# Editing a nanobody against a PqqD family protein

Our target is a PqqD family protein: MELNKYPAPHNQVATRIVDGSAVIVLADSGEVMVLNAVGTRIWQLTDGIRTVQEIIESIQREYAVAPEQAHNDVAELLQKLMDSNALVLREQPIPSPIK

Our starting nanobody, numbered sequentially rather than by an antibody scheme, is: QVQLVESGGGLVQAGDSLRLSCAASGRTISGRDVAWFRQAPGKEREFVAAIDGDDGSTYYADSVRGRFTISKDNAKNTVNLRMNSLKSEDTAIYYCAANTFMLRRSPGSPAAYDYWGQGTQVTVSS

Backbone model:
Amino acid sequence: MELNKYPAPHNQVATRIVDGSAVIVLADSGEVMVLNAVGTRIWQLTDGIRTVQEIIESIQREYAVAPEQAHNDVAELLQKLMDSNALVLREQPIPSPIK
Amino acid sequence: QVQLVESGGGLVQAGDSLRLSCAASGRTISGRDVAWFRQAPGKEREFVAAIDGDDGSTYYADSVRGRFTISKDNAKNTVNLRMNSLKSEDTAIYYCAANTFMLRRSPGSPAAYDYWGQGTQVTVSS
Repeated sequence: MELNKYPAPHNQVATRIVDGSAVIVLADSGEVMVLNAVGTRIWQLTDGIRTVQEIIESIQREYAVAPEQAHNDVAELLQKLMDSNALVLREQPIPSPIK
Repeated sequence: QVQLVESGGGLVQAGDSLRLSCAASGRTISGRDVAWFRQAPGKEREFVAAIDGDDGSTYYADSVRGRFTISKDNAKNTVNLRMNSLKSEDTAIYYCAANTFMLRRSPGSPAAYDYWGQGTQVTVSS
């Protein structure tokens, strides 16, 4: 997983938080994925503005886990989301939404 | 690179108790859904018990409810299955299984779990 790329939701997904869990609907396949609490937090950090490295560092601090553990856990989820076409890695950050 | 290793199996008499343990290395079991499945000779693998990675809610097959208890020990990075009032029908290889760390799936389905241990034999003689 390249640490300096910008993970962002694939443009097909619709997301809703239900009782603290992200529900991701993939419009192209009709597949639905439900994330647990840690997965939901990682998903919320995949905003196309943070790098993979910045997401890992946030998880490490928020959950007080070792750097290697935070890296492996985040990379595992991001890869699964990419494999399901829920997530893309961008070379550049998404431009600011402020006009 | 989640590695799951079961332990605590053995030969016991009907009515006895056993405690199975599932240990992980490389990543935490904490925050994952974990389940025990079992497979008797000539039968399909069947669901035994599961514990939710977020809130610790537990699920049991009807055949073991009230006799078996699943629990987590986060300090040891293990999930345990305490089996009381064992019956000859409980004879099987018991497998620990865990899902990909952050996804929720149906607890009773083998397809919900991405990582599996090698199994530990439990034999209950009458």

Every structure and binding change here is a computed prediction, not a measurement.

## 1. R27H/T100R/M102K

We begin with R27H/T100R/M102K. The binder's Arg27, in CDR1, forms a salt bridge with target Glu76. In CDR3, Thr100 rests against target Glu76 and Lys80, while Met102 only grazes the surface.

The prediction places this variant far below the current lead, our starting design. It has no reliable pose, so there are no new contacts to inspect. A lost salt bridge or a positive charge beside target Lys80 could be responsible.

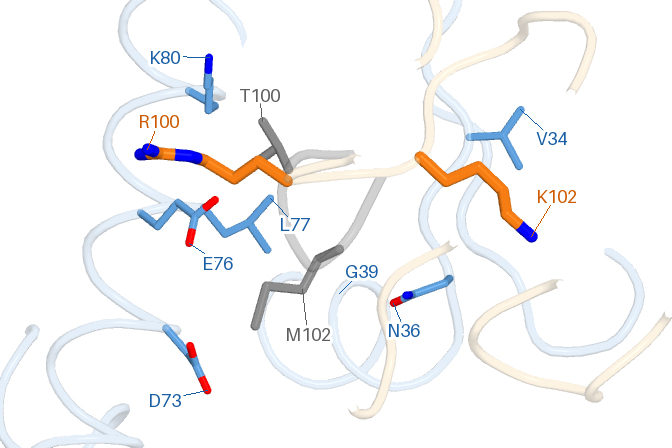
T100R/M102K is overlaid on the earlier pose near target Glu76 and Lys80, with old side chains gray, new ones orange and target residues blue. Throughout, dashed lines are the polar contacts of just the one model drawn; the discussion ignores those that don't recur across predictions.

## 2. R27H/D54S/D114M

R27H/D54S/D114M changes Arg27 again, along with two binder aspartates. Asp54, in CDR2, hydrogen-bonds to the backbone of target Ala37, and Asp114, in CDR3, just brushes target Lys80.

So, against the current lead, predicted binding is weaker. The pose is uncertain, but histidine and serine may be too short to preserve the original bonds.

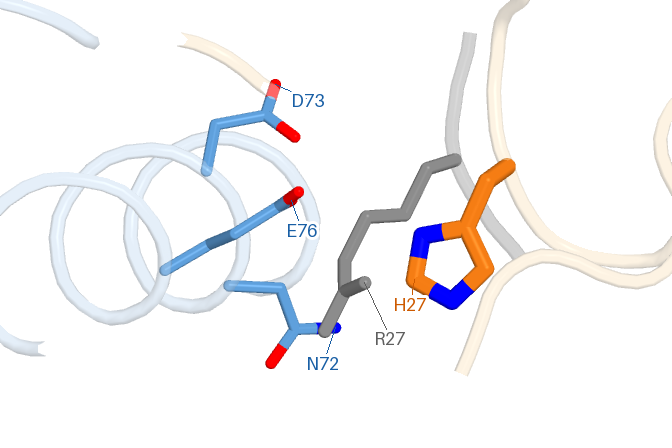
R27H is overlaid on the earlier pose beside target Asn72, Asp73 and Glu76.

## 3. R27Y/D54N

R27Y/D54N removes the charge from two binder residues, the partners of target Glu76 and Ala37.

Introducing the pair is expected to lower binding, and no dependable pose emerges. Both replacements can hydrogen-bond, which hints that charge matters at one position or both.

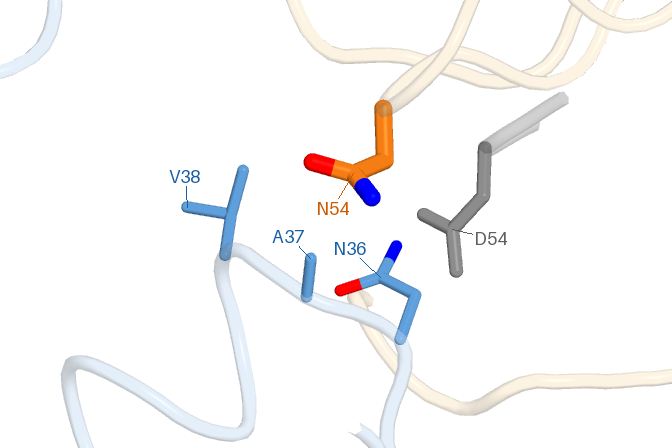
D54N appears with target Asn36, Ala37 and Val38.

## 4. T28A/G31S/D54P

Now consider T28A/G31S/D54P. In CDR1, Thr28 touches target Gln69, and the Gly31 backbone bonds to target Asn36, which the binder's Asp54 also contacts.

Carrying these edits, the binder is predicted to be impaired, with its placement unresolved. Proline cannot reproduce aspartate's hydrogen bond, and serine may restrict a turn that glycine allows.

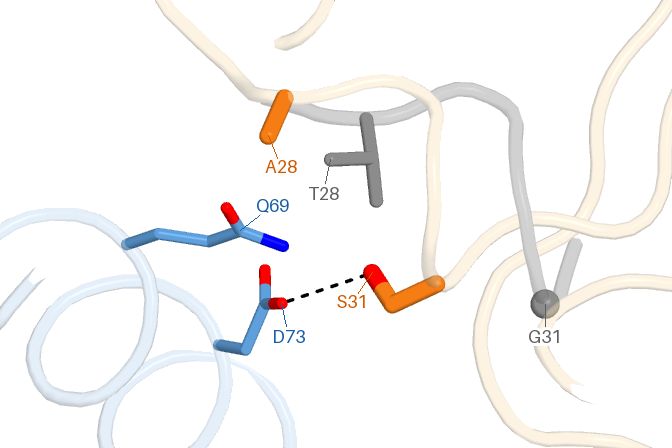
T28A/G31S appears with target Gln69 and Asp73.

## 5. F101E/L103F

F101E/L103F takes us back to CDR3, where Phe101 lies against target Val38 and Asp73, and Leu103 against target Leu35.

What this produces in the model is roughly unaltered binding, so we keep the starting design. Phe103 reaches across target Met33, Leu35, Leu77, Lys80 and Leu81, but Glu101 puts negative charge near target Asp73 and Glu76. Better hydrophobic contact may be offsetting repulsion.

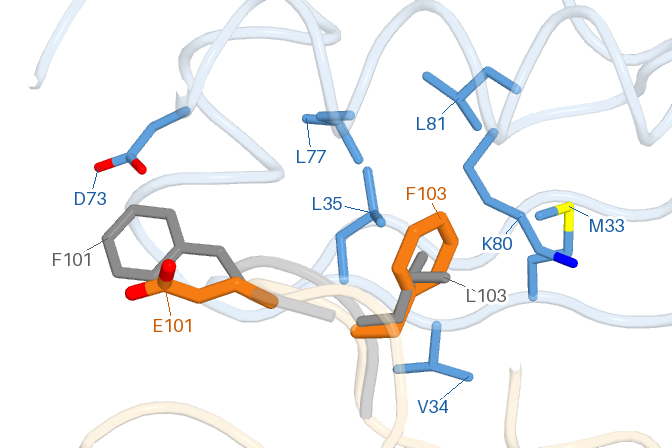
F101E/L103F appears with target Met33, Leu35, Asp73 and Leu77.

## 6. M102Q

Here is a single edit, M102Q. The binder's methionine makes only glancing contact with target Leu35, Asn36 and Leu77.

The computed change in binding is an increase, and this variant becomes the current lead. In a shifted pose, Gln102 pairs backbones with target Asn36, touches Gly39 and Leu77, and hydrogen-bonds to the Asp73 backbone. The binder's Arg105 also gains a salt bridge with target Glu31. Anchoring CDR3 probably outweighs the CDR1 contacts that are lost.

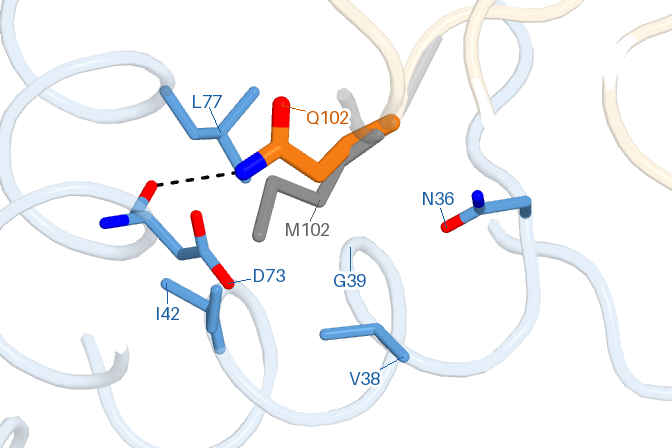
M102Q appears with target Asn36, Gly39, Asp73 and Leu77.

## 7. R27Q/T100E/F101R

R27Q/T100E/F101R rearranges the charges facing a target helix. The binder's Arg27 now bridges to that helix's Asp73 and Glu76, while Thr100 touches its Glu76 and Lys80, and Phe101 its Asp73.

The model ranks this variant far below the current lead and cannot place it reliably. Removing Arg27's salt bridges while adding an acid near target Glu76 plausibly costs more than Arg101 can recover.

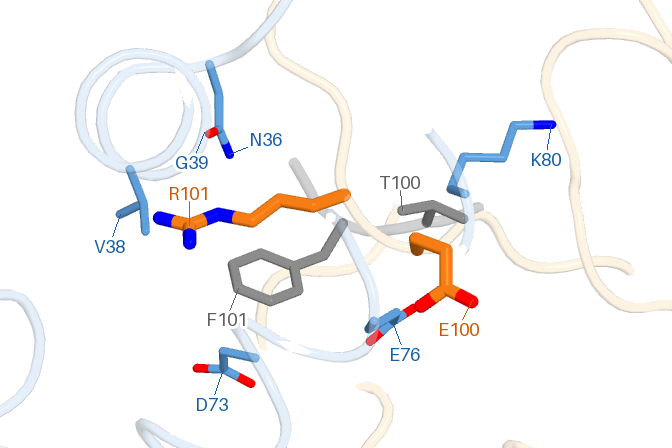
T100E/F101R is overlaid on the earlier pose near target Asp73, Glu76 and Lys80.

## 8. R27N/Y115F

R27N/Y115F changes two partners of target Glu76: Arg27, with its salt bridge, and CDR3's Tyr115, with its hydrogen bond.

Set against the current lead, the variant binds more weakly in the prediction. The pose moves, Asn27 makes a neutral hydrogen bond to target Glu76, and Phe115 leans on target Glu76 and Lys80 with no hydroxyl to offer. That glutamate seems to prefer its original partners.

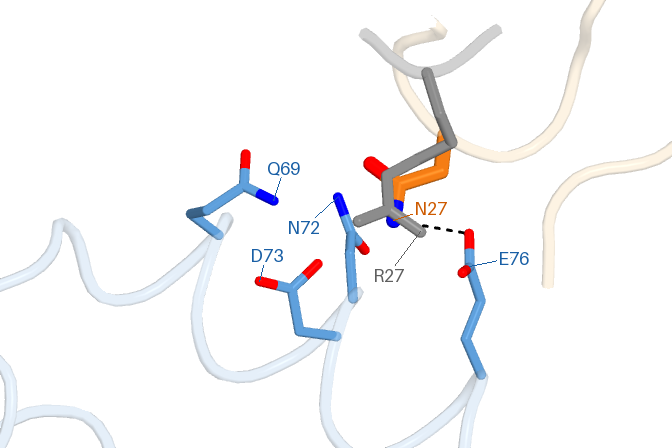
R27N appears with target Asn72, Asp73 and Glu76.

## 9. T100K/R104M

Next comes T100K/R104M. Thr100 sits against target Glu76 and Lys80. Further along CDR3, Arg104 hydrogen-bonds to target Ser21 and pairs backbones with target Val34.

These edits are predicted to lower binding sharply, leaving no trustworthy pose. The new lysine may repel target Lys80, and methionine lacks arginine's hydrogen-bond donors.

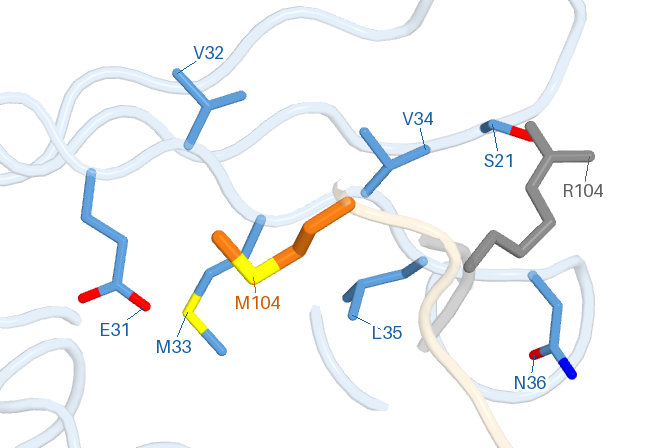
R104M is overlaid on the earlier pose near target Ser21, Val34 and Asn36.

## 10. Q102I/A111S

Q102I/A111S replaces the glutamine that bonds to target Asn36 and Asp73, plus a CDR3 alanine with no lasting target contact.

With these edits, the binder improves in modelled binding and becomes the current lead. The pose shifts again: Ile102 settles against target Leu35, Leu77 and Lys80, and CDR1 gains contacts with target Val65, Gln69 and Asn72. A hydrophobic side chain probably suits those leucines, although we cannot exclude a contribution from Ser111.

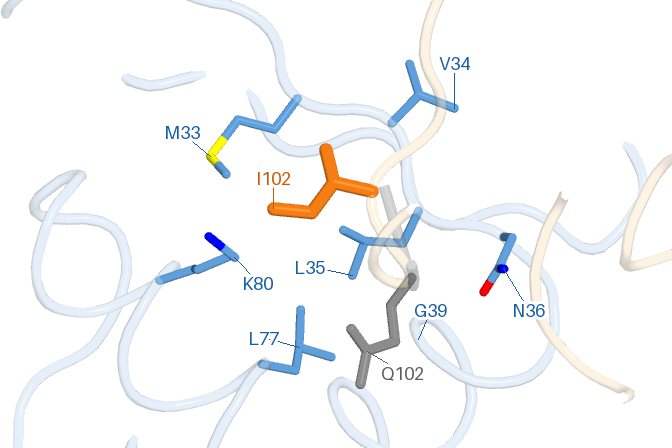
Q102I appears with target Leu35, Leu77 and Lys80.

## 11. D54W/F101S

D54W/F101S enlarges one binder side chain and shrinks another. Asp54 bonds to target Ala37, while Phe101 now nestles among target Asn36, Val38, Gly39, Asp73 and Leu77.

What we get is much weaker predicted binding, without a settled pose. Serine likely leaves the ring's space empty, and tryptophan may crowd the start of a target helix.

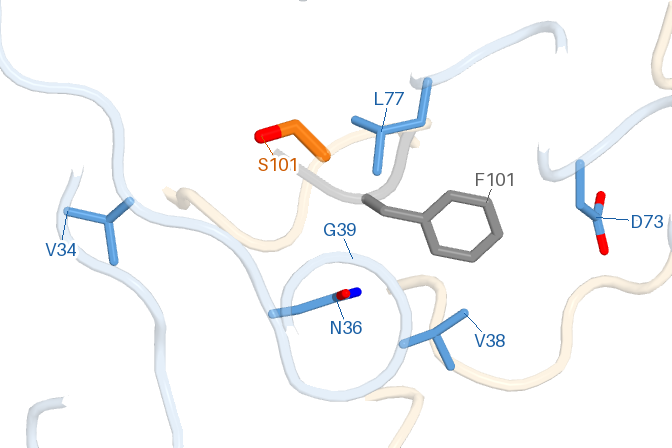
F101S is overlaid on the earlier pose near target Val38, Asp73 and Leu77.

## 12. R27E/F101N/Y115D

R27E/F101N/Y115D replaces that same ring, together with Arg27 and Tyr115, which both hold target Glu76.

The predicted change is a large decrease in binding. With no reliable geometry, we can only infer that two new acids repel the glutamate while asparagine gives up aromatic packing.

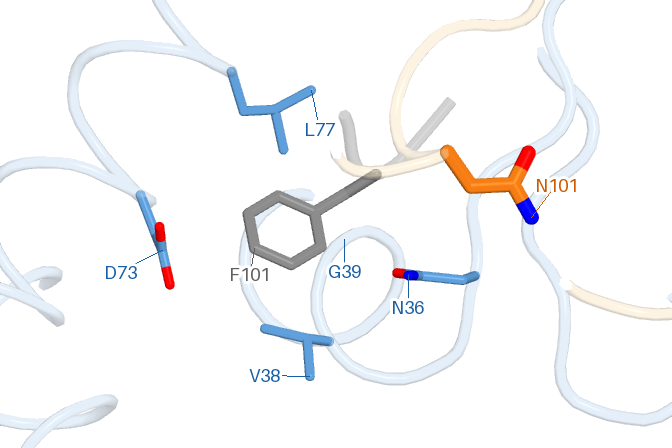
F101N appears with target Asn36, Val38, Asp73 and Leu77.

## 13. I29L/N99S

I29L/N99S changes one residue in CDR1 and one in CDR3, neither in steady contact with the target.

The calculation puts this variant above the current lead, so we carry both edits forward. The new residues make no steady contact either, so contacts do not explain the gain. An effect on loop shape is possible.

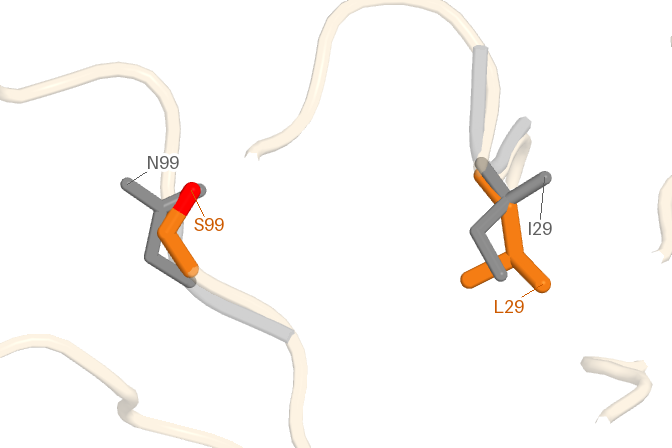
I29L/N99S is shown, with no target residue near enough to draw.

## 14. G31N/V34M/I102G

In G31N/V34M/I102G, the valine is the binder's own and has no regular target contact. Gly31 bonds to target Asn36, and Ile102 covers target Met33, Leu35, Leu77 and Lys80.

So, variant versus current lead: predicted binding is about the same, and we leave these edits behind. The pose adjusts, Gly102 pairs backbones with target Asn36, Asn31 adds contact with target Val38, and the binder's Leu103 reaches target Leu77. Together these may compensate for the missing isoleucine.

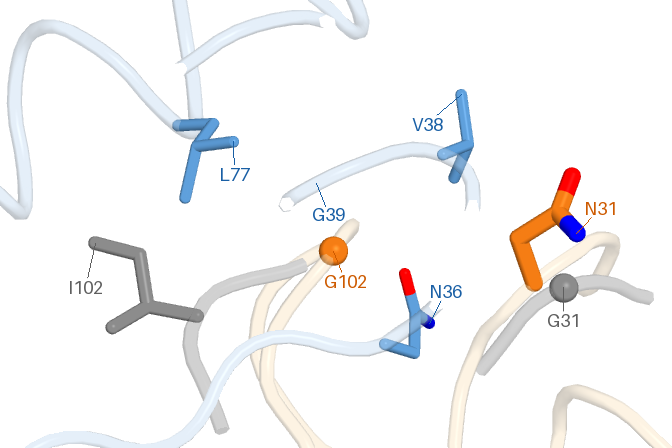
G31N/I102G appears near target Asn36, Val38 and Leu77, with the old binder overlaid on the new pose.

## 15. L103I/Y115R

Now take L103I/Y115R. The binder's Leu103 lies along target Val34, Leu35 and Asn36, pairing backbones with the valine, and Tyr115 bonds to target Glu76.

Introducing them is expected to reduce binding greatly, and the pose is in doubt. Arginine's charge may be no substitute for tyrosine's fit, or isoleucine's branch near the backbone may disturb the loop.

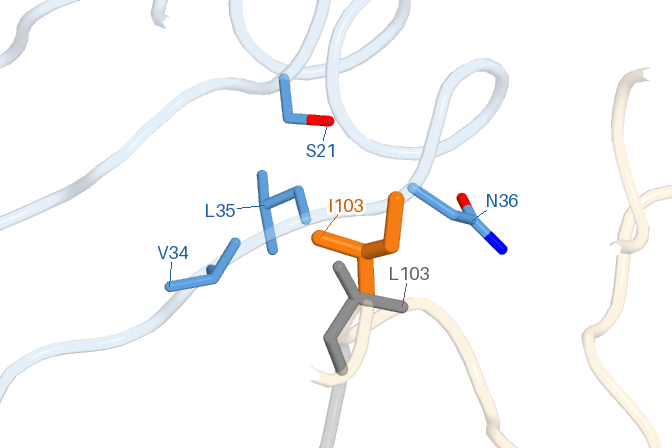
L103I appears with target Val34, Leu35 and Asn36.

## 16. L103A/S106L/G108D

L103A/S106L/G108D shortens that same leucine on the target strand and changes two CDR3 residues without persistent target contacts.

Carrying all three, the binder has improved predicted binding and becomes the current lead. Ala103 gives up target Leu35 but keeps the backbone bond to target Val34, suggesting that bulk is dispensable here. Leu106 and Asp108 form no steady contacts, so the source of the gain is unclear.

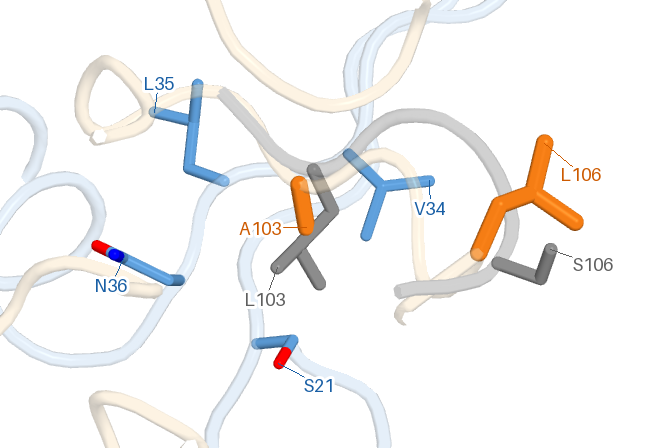
L103A/S106L appears with target Val34, Leu35 and Asn36.

## 17. R32N/D54A

R32N/D54A replaces CDR1's Arg32, which forms salt bridges with target Asp73 and Glu76, and Asp54, the partner of target Ala37.

What this produces is far weaker computed binding and no convincing pose. Losing polar anchors on two loops at once is a likely reason.

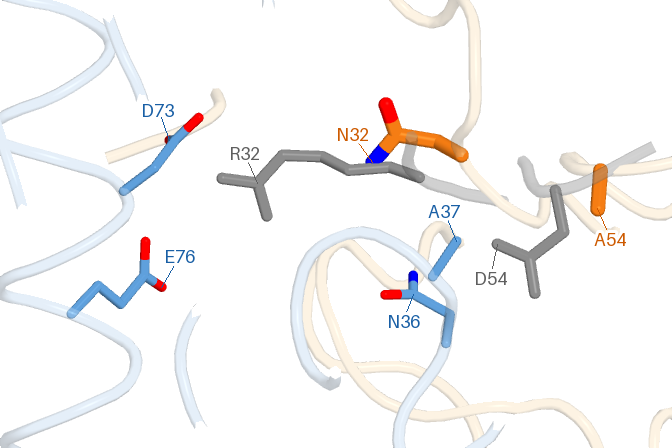
R32N/D54A appears with target Asn36, Ala37, Asp73 and Glu76.

## What this target wants from a binder

The best design is variant 16, predicted to bind far better than the start, with a confidently modelled interface. It carries I29L/N99S/M102I/L103A/S106L/G108D/A111S, and its sequence is: QVQLVESGGGLVQAGDSLRLSCAASGRTLSGRDVAWFRQAPGKEREFVAAIDGDDGSTYYADSVRGRFTISKDNAKNTVNLRMNSLKSEDTAIYYCAASTFIARRLPDSPSAYDYWGQGTQVTVSS

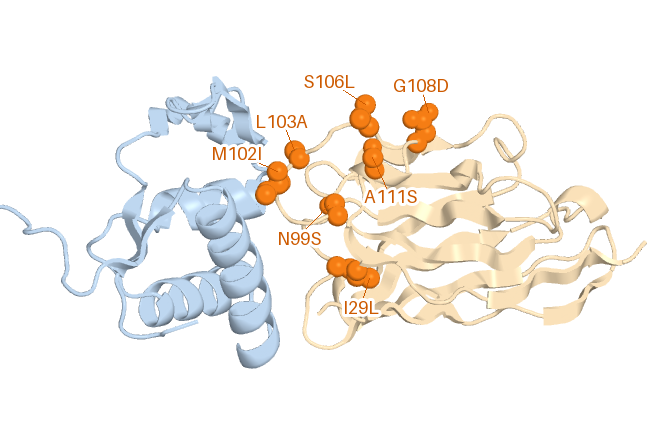
The final complex shows the target in pale blue, the binder in pale orange and the side chains changed from the start as orange spheres.

The predictions favor arginines at binder positions 27 and 32 and tyrosine at 115, facing the acidic patch of target Asp73 and Glu76. They also favor keeping Asp54 against the backbone of target Ala37. These residues change only alongside others, so their individual importance is inferred.

In CDR3, the favored arrangement has a small threonine at 100 and an aromatic ring at 101, against target Val38 and Leu77. Isoleucine at 102 covers target Met33, Leu35 and Leu77, though glutamine improves on methionine and glycine holds level with accompanying edits. At 103, alanine suffices to pair with the target strand.

Finally, the predictions argue against stripping away the polar anchors, aiming acids at the acidic patch, or putting long charged side chains at binder position 100.